The starting design is a helical minibinder of 68 residues that lays its second and third helices against the flagellar protein FliJ from Sulfurimonas. Every structure and binding effect described here is computed rather than measured.

Target sequence: MQKSEQFLQKANGNLNSASMALELSYRSLKDVEPPKSGKMGEMLASRVLLDSQRELINHNKEWVSFASNQVEQAKKQLKADMLEHEKFQYLEFEEIKQEMKKRNSAEAKYLDEIALMTYNGKKR

Starting design: SLEEAIEELKEFAAKIEESEEDDEELAEKSLEVLERVMREMNAEGEDMDPETLKAAQIAFAADVRMIQ

Structure prediction before any mutation:
Amino acid sequence: MQKSEQFLQKANGNLNSASMALELSYRSLKDVEPPKSGKMGEMLASRVLLDSQRELINHNKEWVSFASNQVEQAKKQLKADMLEHEKFQYLEFEEIKQEMKKRNSAEAKYLDEIALMTYNGKKR
Amino acid sequence: SLEEAIEELKEFAAKIEESEEDDEELAEKSLEVLERVMREMNAEGEDMDPETLKAAQIAFAADVRMIQ
Repeated sequence: MQKSEQFLQKANGNLNSASMALELSYRSLKDVEPPKSGKMGEMLASRVLLDSQRELINHNKEWVSFASNQVEQAKKQLKADMLEHEKFQYLEFEEIKQEMKKRNSAEAKYLDEIALMTYNGKKR
Repeated sequence: SLEEAIEELKEFAAKIEESEEDDEELAEKSLEVLERVMREMNAEGEDMDPETLKAAQIAFAADVRMIQ
């Protein structure tokens, strides 16, 4: 139970980190300016920078997607652990009920025996 | 040819400016043509004239919008 909760917390933390990285990469893209001259060196530098930002953004998108899947898997594991715990608690409760039923039956039988002894003893 | 690629880039840029909505296919095609124009001009040691530069800037901006 506690391990699966910790895994979910860690997965959420990673998703938050990935989301922040993606946001930062979009902000960096806004700083990329189109080339201002037709000089080929400037044109090529602008394209290299834009391609680098595209690759960074794509990487961060993949990171967010992966982190999102990890959160979903952590949620599934936590749900499974909770259901297993509930099944164990139910089985324990059923055992307690059966033991109480046995004790109640034994008490009723003992009380009947005492009543019978009292009746027979008056004969005696 | 380079001249044909330059004309194609200008045509794509004009279509991009006329469109009121972003067109992913149009932006992708303009990017491909722009890269070809730049590669060929670089190989010949040529710089872009102002009209070609304007078309390239339009294609650049469209590419940026598609990334976002």

On binder helix 2, Met38 rests against target Met40, Met43, Leu44 and Arg47, while Glu35 forms a salt bridge with that arginine. The binder's connecting loop, through Asp47 and Met48, hydrogen-bonds to the target backbone at Met40 and Gly38. On helix 3, Phe60 sits between a target loop and helix, Asp63 pairs with target Arg47 and Arg54, and Val64 joins the binder's tail around target Leu29. Each step alters the best design so far, called the parent sequence.

We begin with glutamine in place of binder Leu34, which has no steady contact with the target. Predicted affinity following this swap turns out about the same. Gln34 only grazes target Met43, so the position probably lies at the margin of the interface. The parent sequence stays.

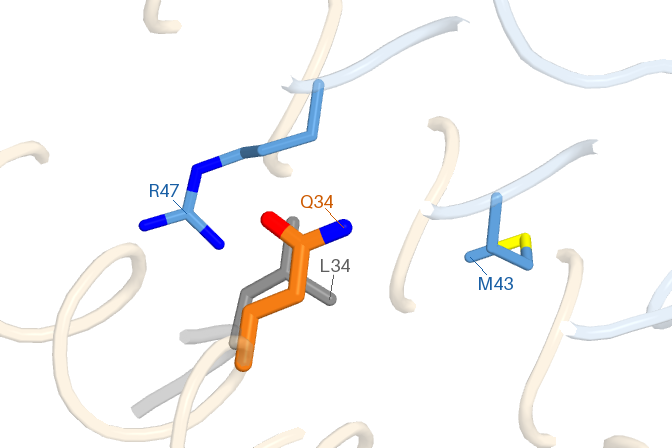
Glutamine (orange) in place of binder Leu34 (gray), with target Met43 and Arg47 in blue. Throughout, dashed lines are the polar contacts of just the one model drawn; the description keeps to bonds found in a majority of the models.

The next step puts isoleucine in place of Leu34 and glutamate in place of Asp63, the binder acid that meets target Arg47, Leu50 and Arg54. The pair leaves modelled binding essentially unchanged and is not kept. Ile34 brushes target Arg47 and Glu63 retains the aspartate's partners, although binder Glu35 loses its salt bridge. A longer acid seems to offer nothing new.

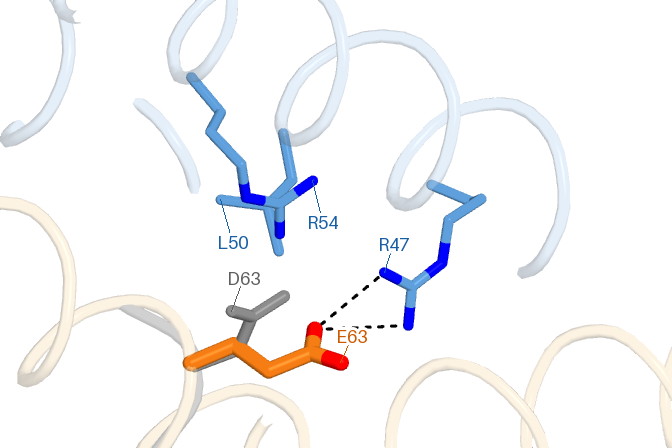
Glutamate in place of binder Asp63, with target Arg47, Leu50 and Arg54.

Now consider asparagine in place of binder Asp63, a neutral amide of similar shape facing the same target arginines and leucine. In simulations of the complex, this variant is predicted to bind more favorably, and it becomes the parent sequence. Asn63 gives up the salt bridges and only skims target Leu50 and Arg54, while Leu50 trades binder Val64 and Ile67 for Leu31. The contacts do not readily explain the gain. Perhaps stripping water from an acid beside a leucine costs more than the salt bridges repay.

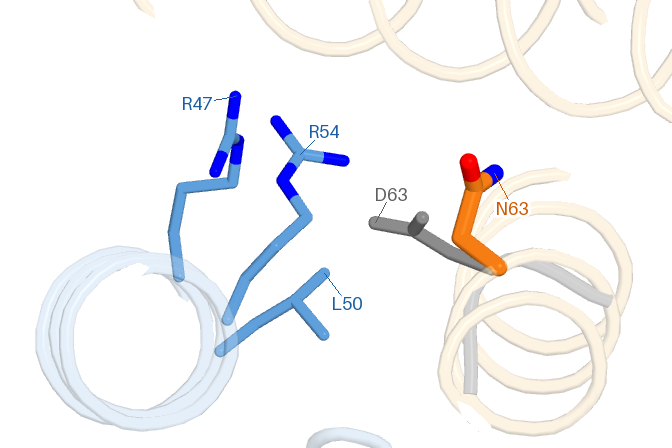
Asparagine in place of binder Asp63, with target Arg47, Leu50 and Arg54.

Tryptophan then goes in place of binder Leu34, which now lightly touches target Met43. Computed affinity turns out much the same, and leucine stays. Trp34 reaches target Pro35, Met43 and Arg47, and binder Glu28 gains a salt bridge to target Arg54, but binder Asp47 loses its hydrogen bond and other packing shifts. The gains and losses may cancel.

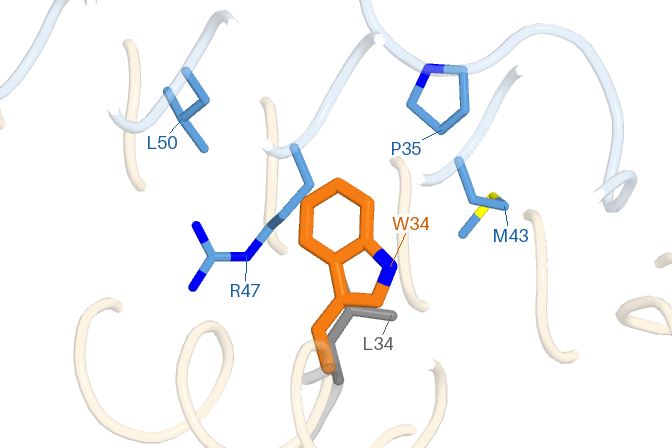
Tryptophan in place of binder Leu34, with target Pro35, Met43, Arg47 and Leu50.

Next, leucine goes in place of both Met38 and Phe60 of the binder. The methionine covers target Met40, Met43, Leu44 and Arg47, and the ring spans target Val32 through Pro35, Ser46 and Leu50. These swaps weaken predicted binding and are dropped. Leu38 loses only target Leu44, whereas Leu60 keeps only target Pro35. Losing the broad aromatic face is the likelier cause, though the swaps are not separated.

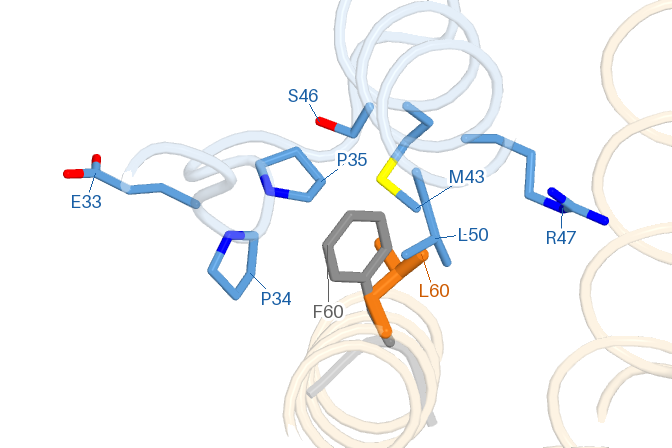
Leucine in place of binder Phe60, with target residues including Pro34, Pro35, Ser46 and Leu50.

Another step combines tryptophan in place of binder Met38, on the target's methionine patch, with leucine in place of binder Ile67, which touches target Leu29, Arg54 and Ile57. The variant is predicted to bind less favorably than the parent sequence, which stands. Trp38 lacks the contact with target Arg47, and Leu67 keeps the isoleucine's partners. A poorer fit at either site could be responsible.

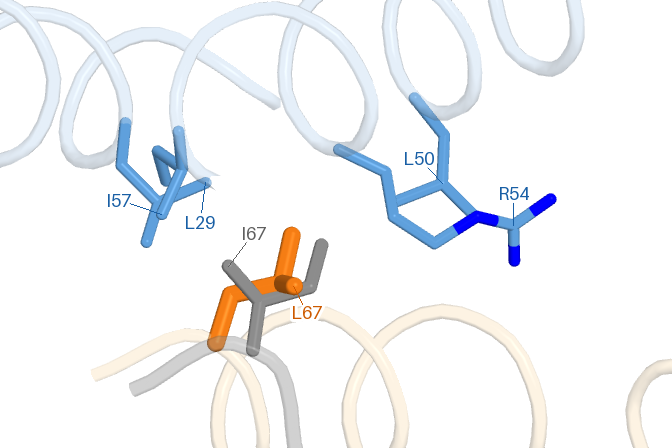
Leucine in place of binder Ile67, with target Leu29, Leu50, Arg54 and Ile57.

Leucine in place of Ile67 returns, now with valine in place of Asp47, the binder loop residue that leans on target Lys39 and hydrogen-bonds to the backbone of target Met40. Predicted affinity turns out far lower, and neither swap is kept. Leu67 again holds its neighbors, but Val47 only brushes target Gly38 and Lys39, and binder Met38 leaves target Met40. Valine's side chain cannot hydrogen-bond and may unsettle the loop. The lost bond alone is an incomplete explanation, since earlier steps shed it harmlessly.

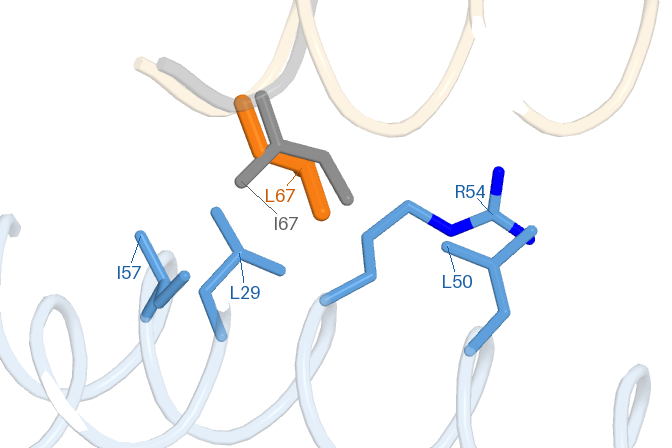
Leucine in place of binder Ile67, beside target Leu29, Leu50, Arg54 and Ile57.

Now take tryptophan in place of binder Phe60, between the target loop and target Ser46 and Leu50. This swap weakens modelled binding, so phenylalanine remains. Trp60 picks up target Arg47 but loses Val32 and Glu33, and binder Gln57 comes off target Pro34. The site appears to select for shape as well as aromatic character.

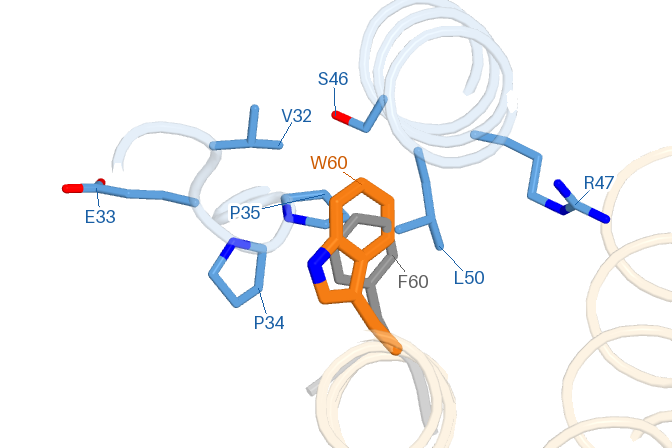
Tryptophan in place of binder Phe60, with target Val32 through Pro35, Ser46, Arg47 and Leu50.

The following step pairs tryptophan in place of binder Phe60 with serine in place of binder Met38, the partner of target Met40, Met43, Leu44 and Arg47. From simulations, this variant is expected to bind far less favorably, and it is discarded. Its position on the target is too uncertain to read contacts from. Since it fares worse than Trp60 alone, Met38 plausibly supplies support that matters when position 60 is disturbed.

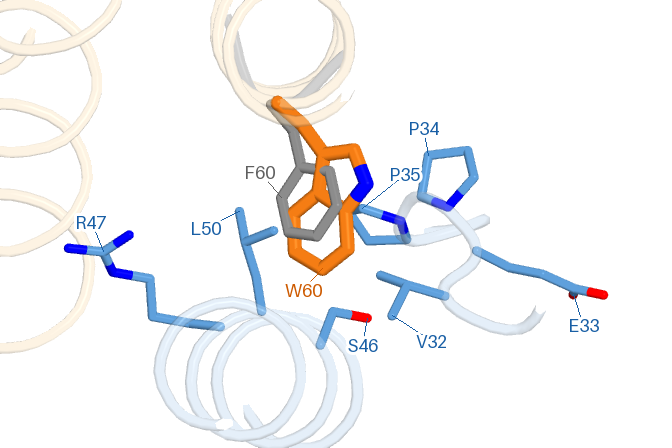
Tryptophan in place of binder Phe60, near target Val32 through Pro35, Ser46, Arg47 and Leu50.

At the binder's tip, methionine goes in place of Gln68, which rests on target Leu29. Expected affinity turns out roughly unchanged, and the parent sequence stays. Met68 keeps that contact and adds target Lys30, but a chain end may be too mobile to profit from it.

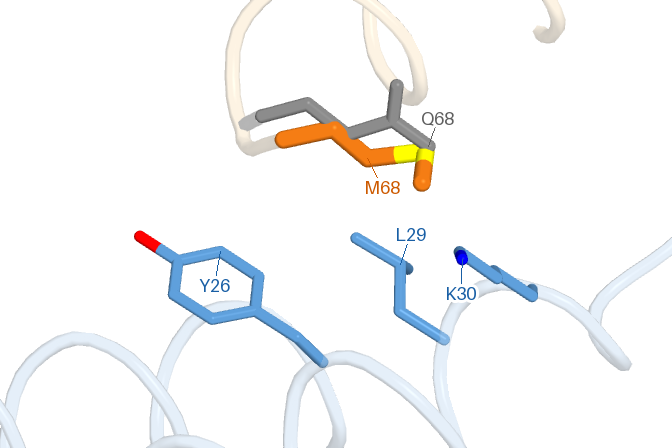
Methionine in place of binder Gln68, with target Tyr26, Leu29 and Lys30.

The binder next takes aspartate in place of Glu35, which pairs with target Arg47, and arginine in place of Gln57, which touches target Pro34 and hydrogen-bonds to the backbone of target Pro35. Together they strengthen predicted binding, and both enter the parent sequence. Asp35 keeps the salt bridge, while Arg57 hydrogen-bonds to the backbone of both prolines. Arginine's long reach and multiple donors may suit these loop carbonyls, though the shorter acid could also contribute.

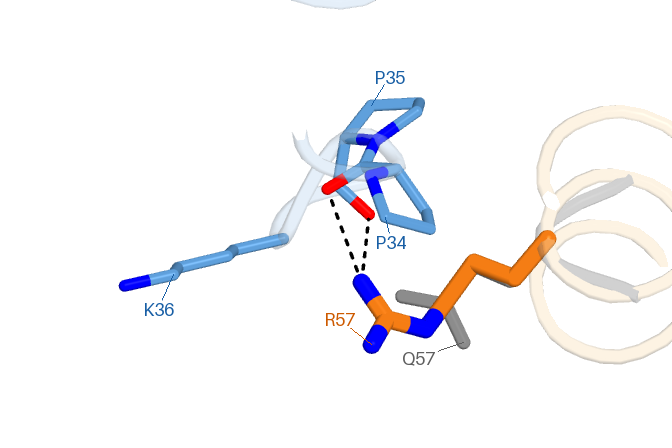
Arginine in place of binder Gln57, with target Pro34, Pro35 and Lys36.

Glutamine then goes in place of binder Leu31, which lies against target Arg47 and Leu50. The variant is modelled to bind about as favorably as the parent sequence and is not adopted. Gln31 retains only the arginine, suggesting that this position's contact with target Leu50 is worth little.

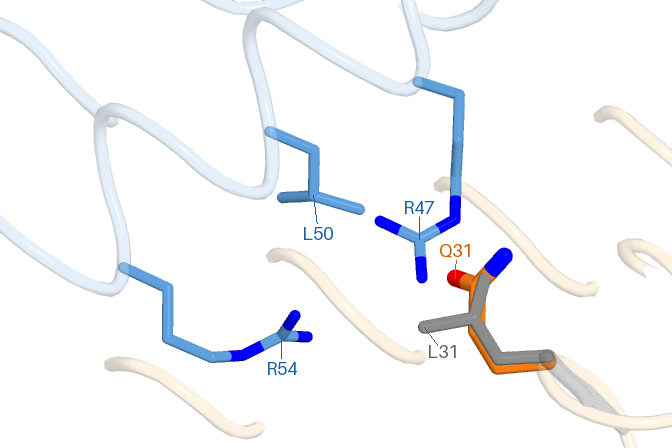
Glutamine in place of binder Leu31, with target Arg47, Leu50 and Arg54.

Further along binder helix 2 come tryptophan in place of Met38, on the methionine patch, and valine in place of Met41, which touches target Met40. Computed affinity turns out about level, so both methionines stay. Trp38 covers target Met40, Met43 and Leu44, while Val41 scarcely reaches Met40. This tolerance casts suspicion on Leu67 in the earlier pairing with Trp38, although the surrounding sequence differs.

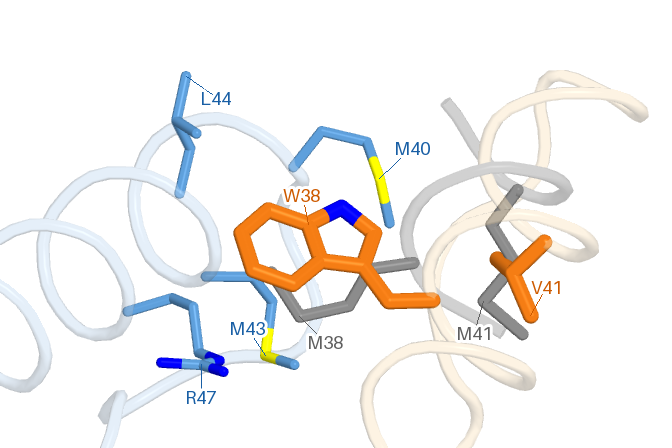
Tryptophan and valine in place of binder Met38 and Met41, with target Met40, Met43, Leu44 and Arg47.

Serine in place of binder Met38 now comes alone, facing the same patch. It leaves modelled binding about unchanged and is not carried forward. Ser38 merely skims target Met40 and Met43, and neighboring binder residues lose their hold on them too. With binder Phe60 intact, and Asp35 and Arg57 present, this packing appears dispensable.

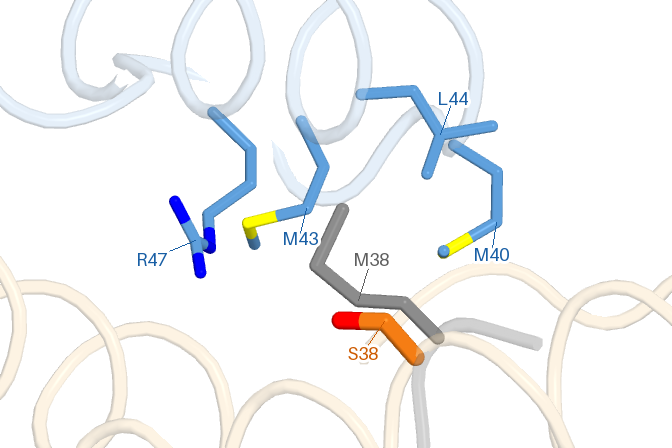
Serine in place of binder Met38, with target Met40, Met43, Leu44 and Arg47.

The next step puts glutamine in place of binder Met38, at the target methionines, and lysine in place of binder Phe60, at the target prolines and Leu50. In simulations the variant is predicted to bind far less favorably than the parent sequence, and it is set aside. No reliable bound arrangement emerges. A charge in the ring's largely nonpolar site is probably costly, and the loss of Met38 may compound it.

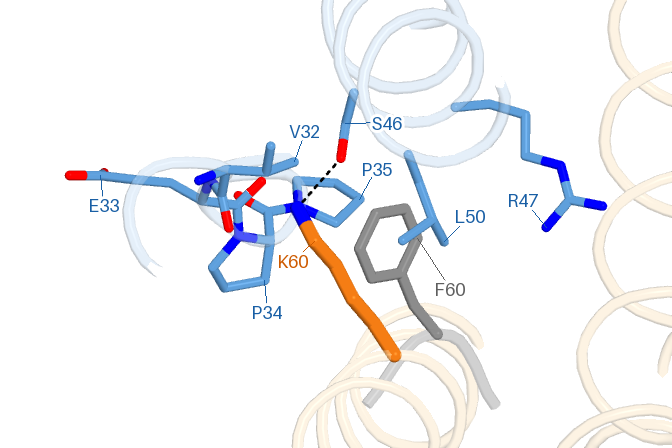
Lysine in place of binder Phe60, with target Val32 through Pro35, Ser46, Arg47 and Leu50.

On binder helix 3, threonine goes in place of Leu53, which meets target Ser37, Gly38 and Met43, and phenylalanine in place of Val64, which touches target Leu29. Predicted affinity turns out higher, and this becomes the parent sequence. Thr53 keeps the same partners, while Phe64 spreads across target Leu29, Val32, Leu49 and Leu50. Binder Phe60 leaves target Val32 and Glu33 and, along with binder Ala56, gains target Met43. Filling a hydrophobic hollow with the new ring is a plausible reason, but threonine's share is unknown.

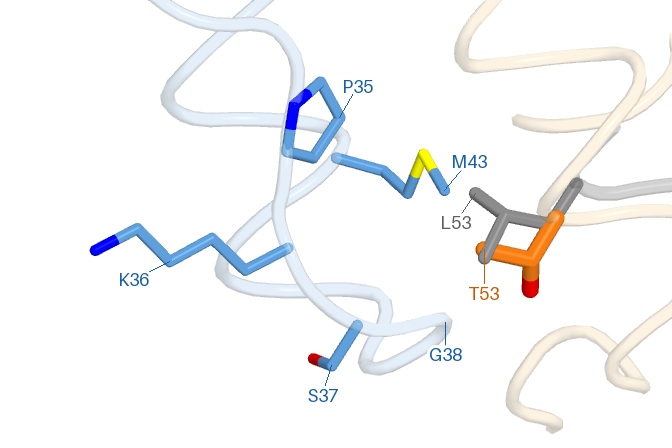
Threonine in place of binder Leu53, with target Pro35 through Gly38 and Met43.

The binder's tail then takes tryptophan in place of Ile67 and valine in place of Gln68. The isoleucine now nestles among target Leu29, Leu50, Gln53, Arg54 and Ile57, and the glutamine's backbone hydrogen-bonds to target Tyr26 and Lys61. The swaps greatly weaken computed binding and are dropped. Trp67 moves to target Tyr26 and Lys30, Val68 meets target Arg54 and keeps only the Lys61 bond, and binder Phe64 loses target Leu49. The indole may be too bulky for the isoleucine's niche, forcing the tail to rearrange.

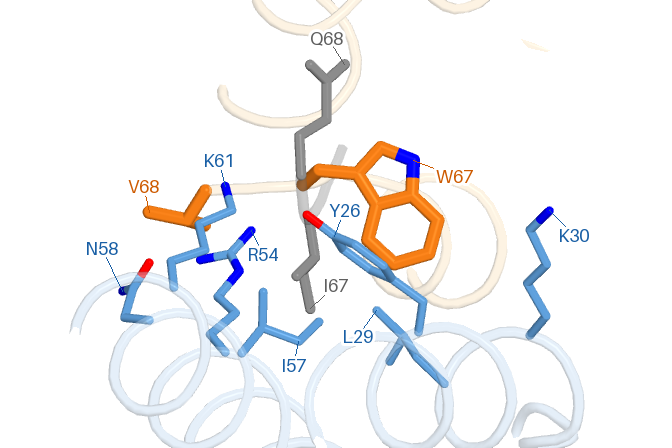
Tryptophan and valine in place of binder Ile67 and Gln68, with target residues including Tyr26, Lys30, Arg54 and Lys61.

Now consider phenylalanine in place of binder Leu31, beside target Arg47 and Leu50, with valine in place of binder Phe64, among target Leu29, Val32, Leu49 and Leu50. The variant is expected to bind less favorably, and the parent sequence stands. Phe31 finds no new partners, while Val64 loses target Val32 and Leu49. This supports a role for the ring at position 64, although Phe31 may carry its own cost.

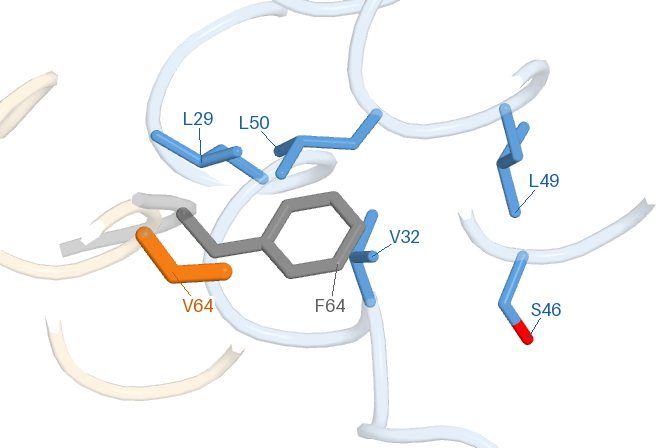
Valine in place of binder Phe64, with target Leu29, Val32, Ser46, Leu49 and Leu50.

The best design overall carries Asp35, Thr53, Arg57, Asn63 and Phe64. It is predicted to bind far better than the starting design, with a confidently modelled interface.

Final design: SLEEAIEELKEFAAKIEESEEDDEELAEKSLEVLDRVMREMNAEGEDMDPETTKAARIAFAANFRMIQ

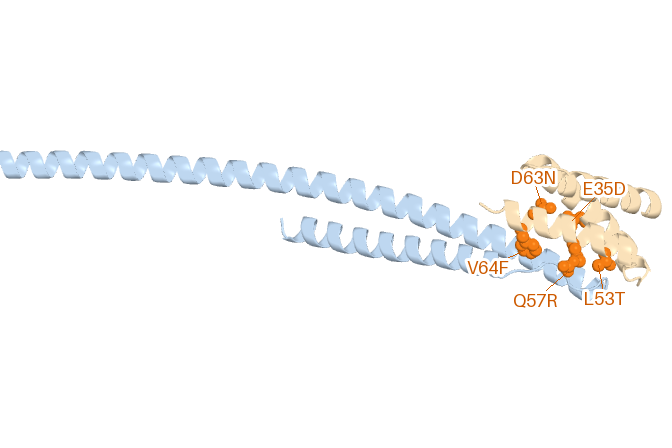
The final complex, with the target pale blue, the binder pale orange and side chains that differ from the start as orange spheres.

Against this target, the predictions favor a hydrophobic ridge along binder helix 3 and its tail. It consists of phenylalanine at 60 against target Pro35, Met43, Ser46 and Arg47, phenylalanine at 64 among the target leucines and Val32, and isoleucine at 67 reaching target Ile57. The evidence is most direct at 60, since 64 and 67 change only alongside other swaps.

Around that ridge, they favor polar binder residues: neutral asparagine over an acid at 63, where it ends up hydrogen-bonded to target Arg54, and arginine at 57 for the target loop's backbone, together with aspartate at 35 for target Arg47. Threonine fits at 53, and the binder loop with Asp47 and Met48 is best preserved. Binder positions 34, 41 and 68 show some freedom, as does 38 while Phe60 is present.

The predictions argue against replacing binder Phe60, especially together with a polar residue at 38, and against the combinations that disturb Asp47, Phe64 or Ile67. Extra contacts at the margins do not by themselves raise predicted affinity.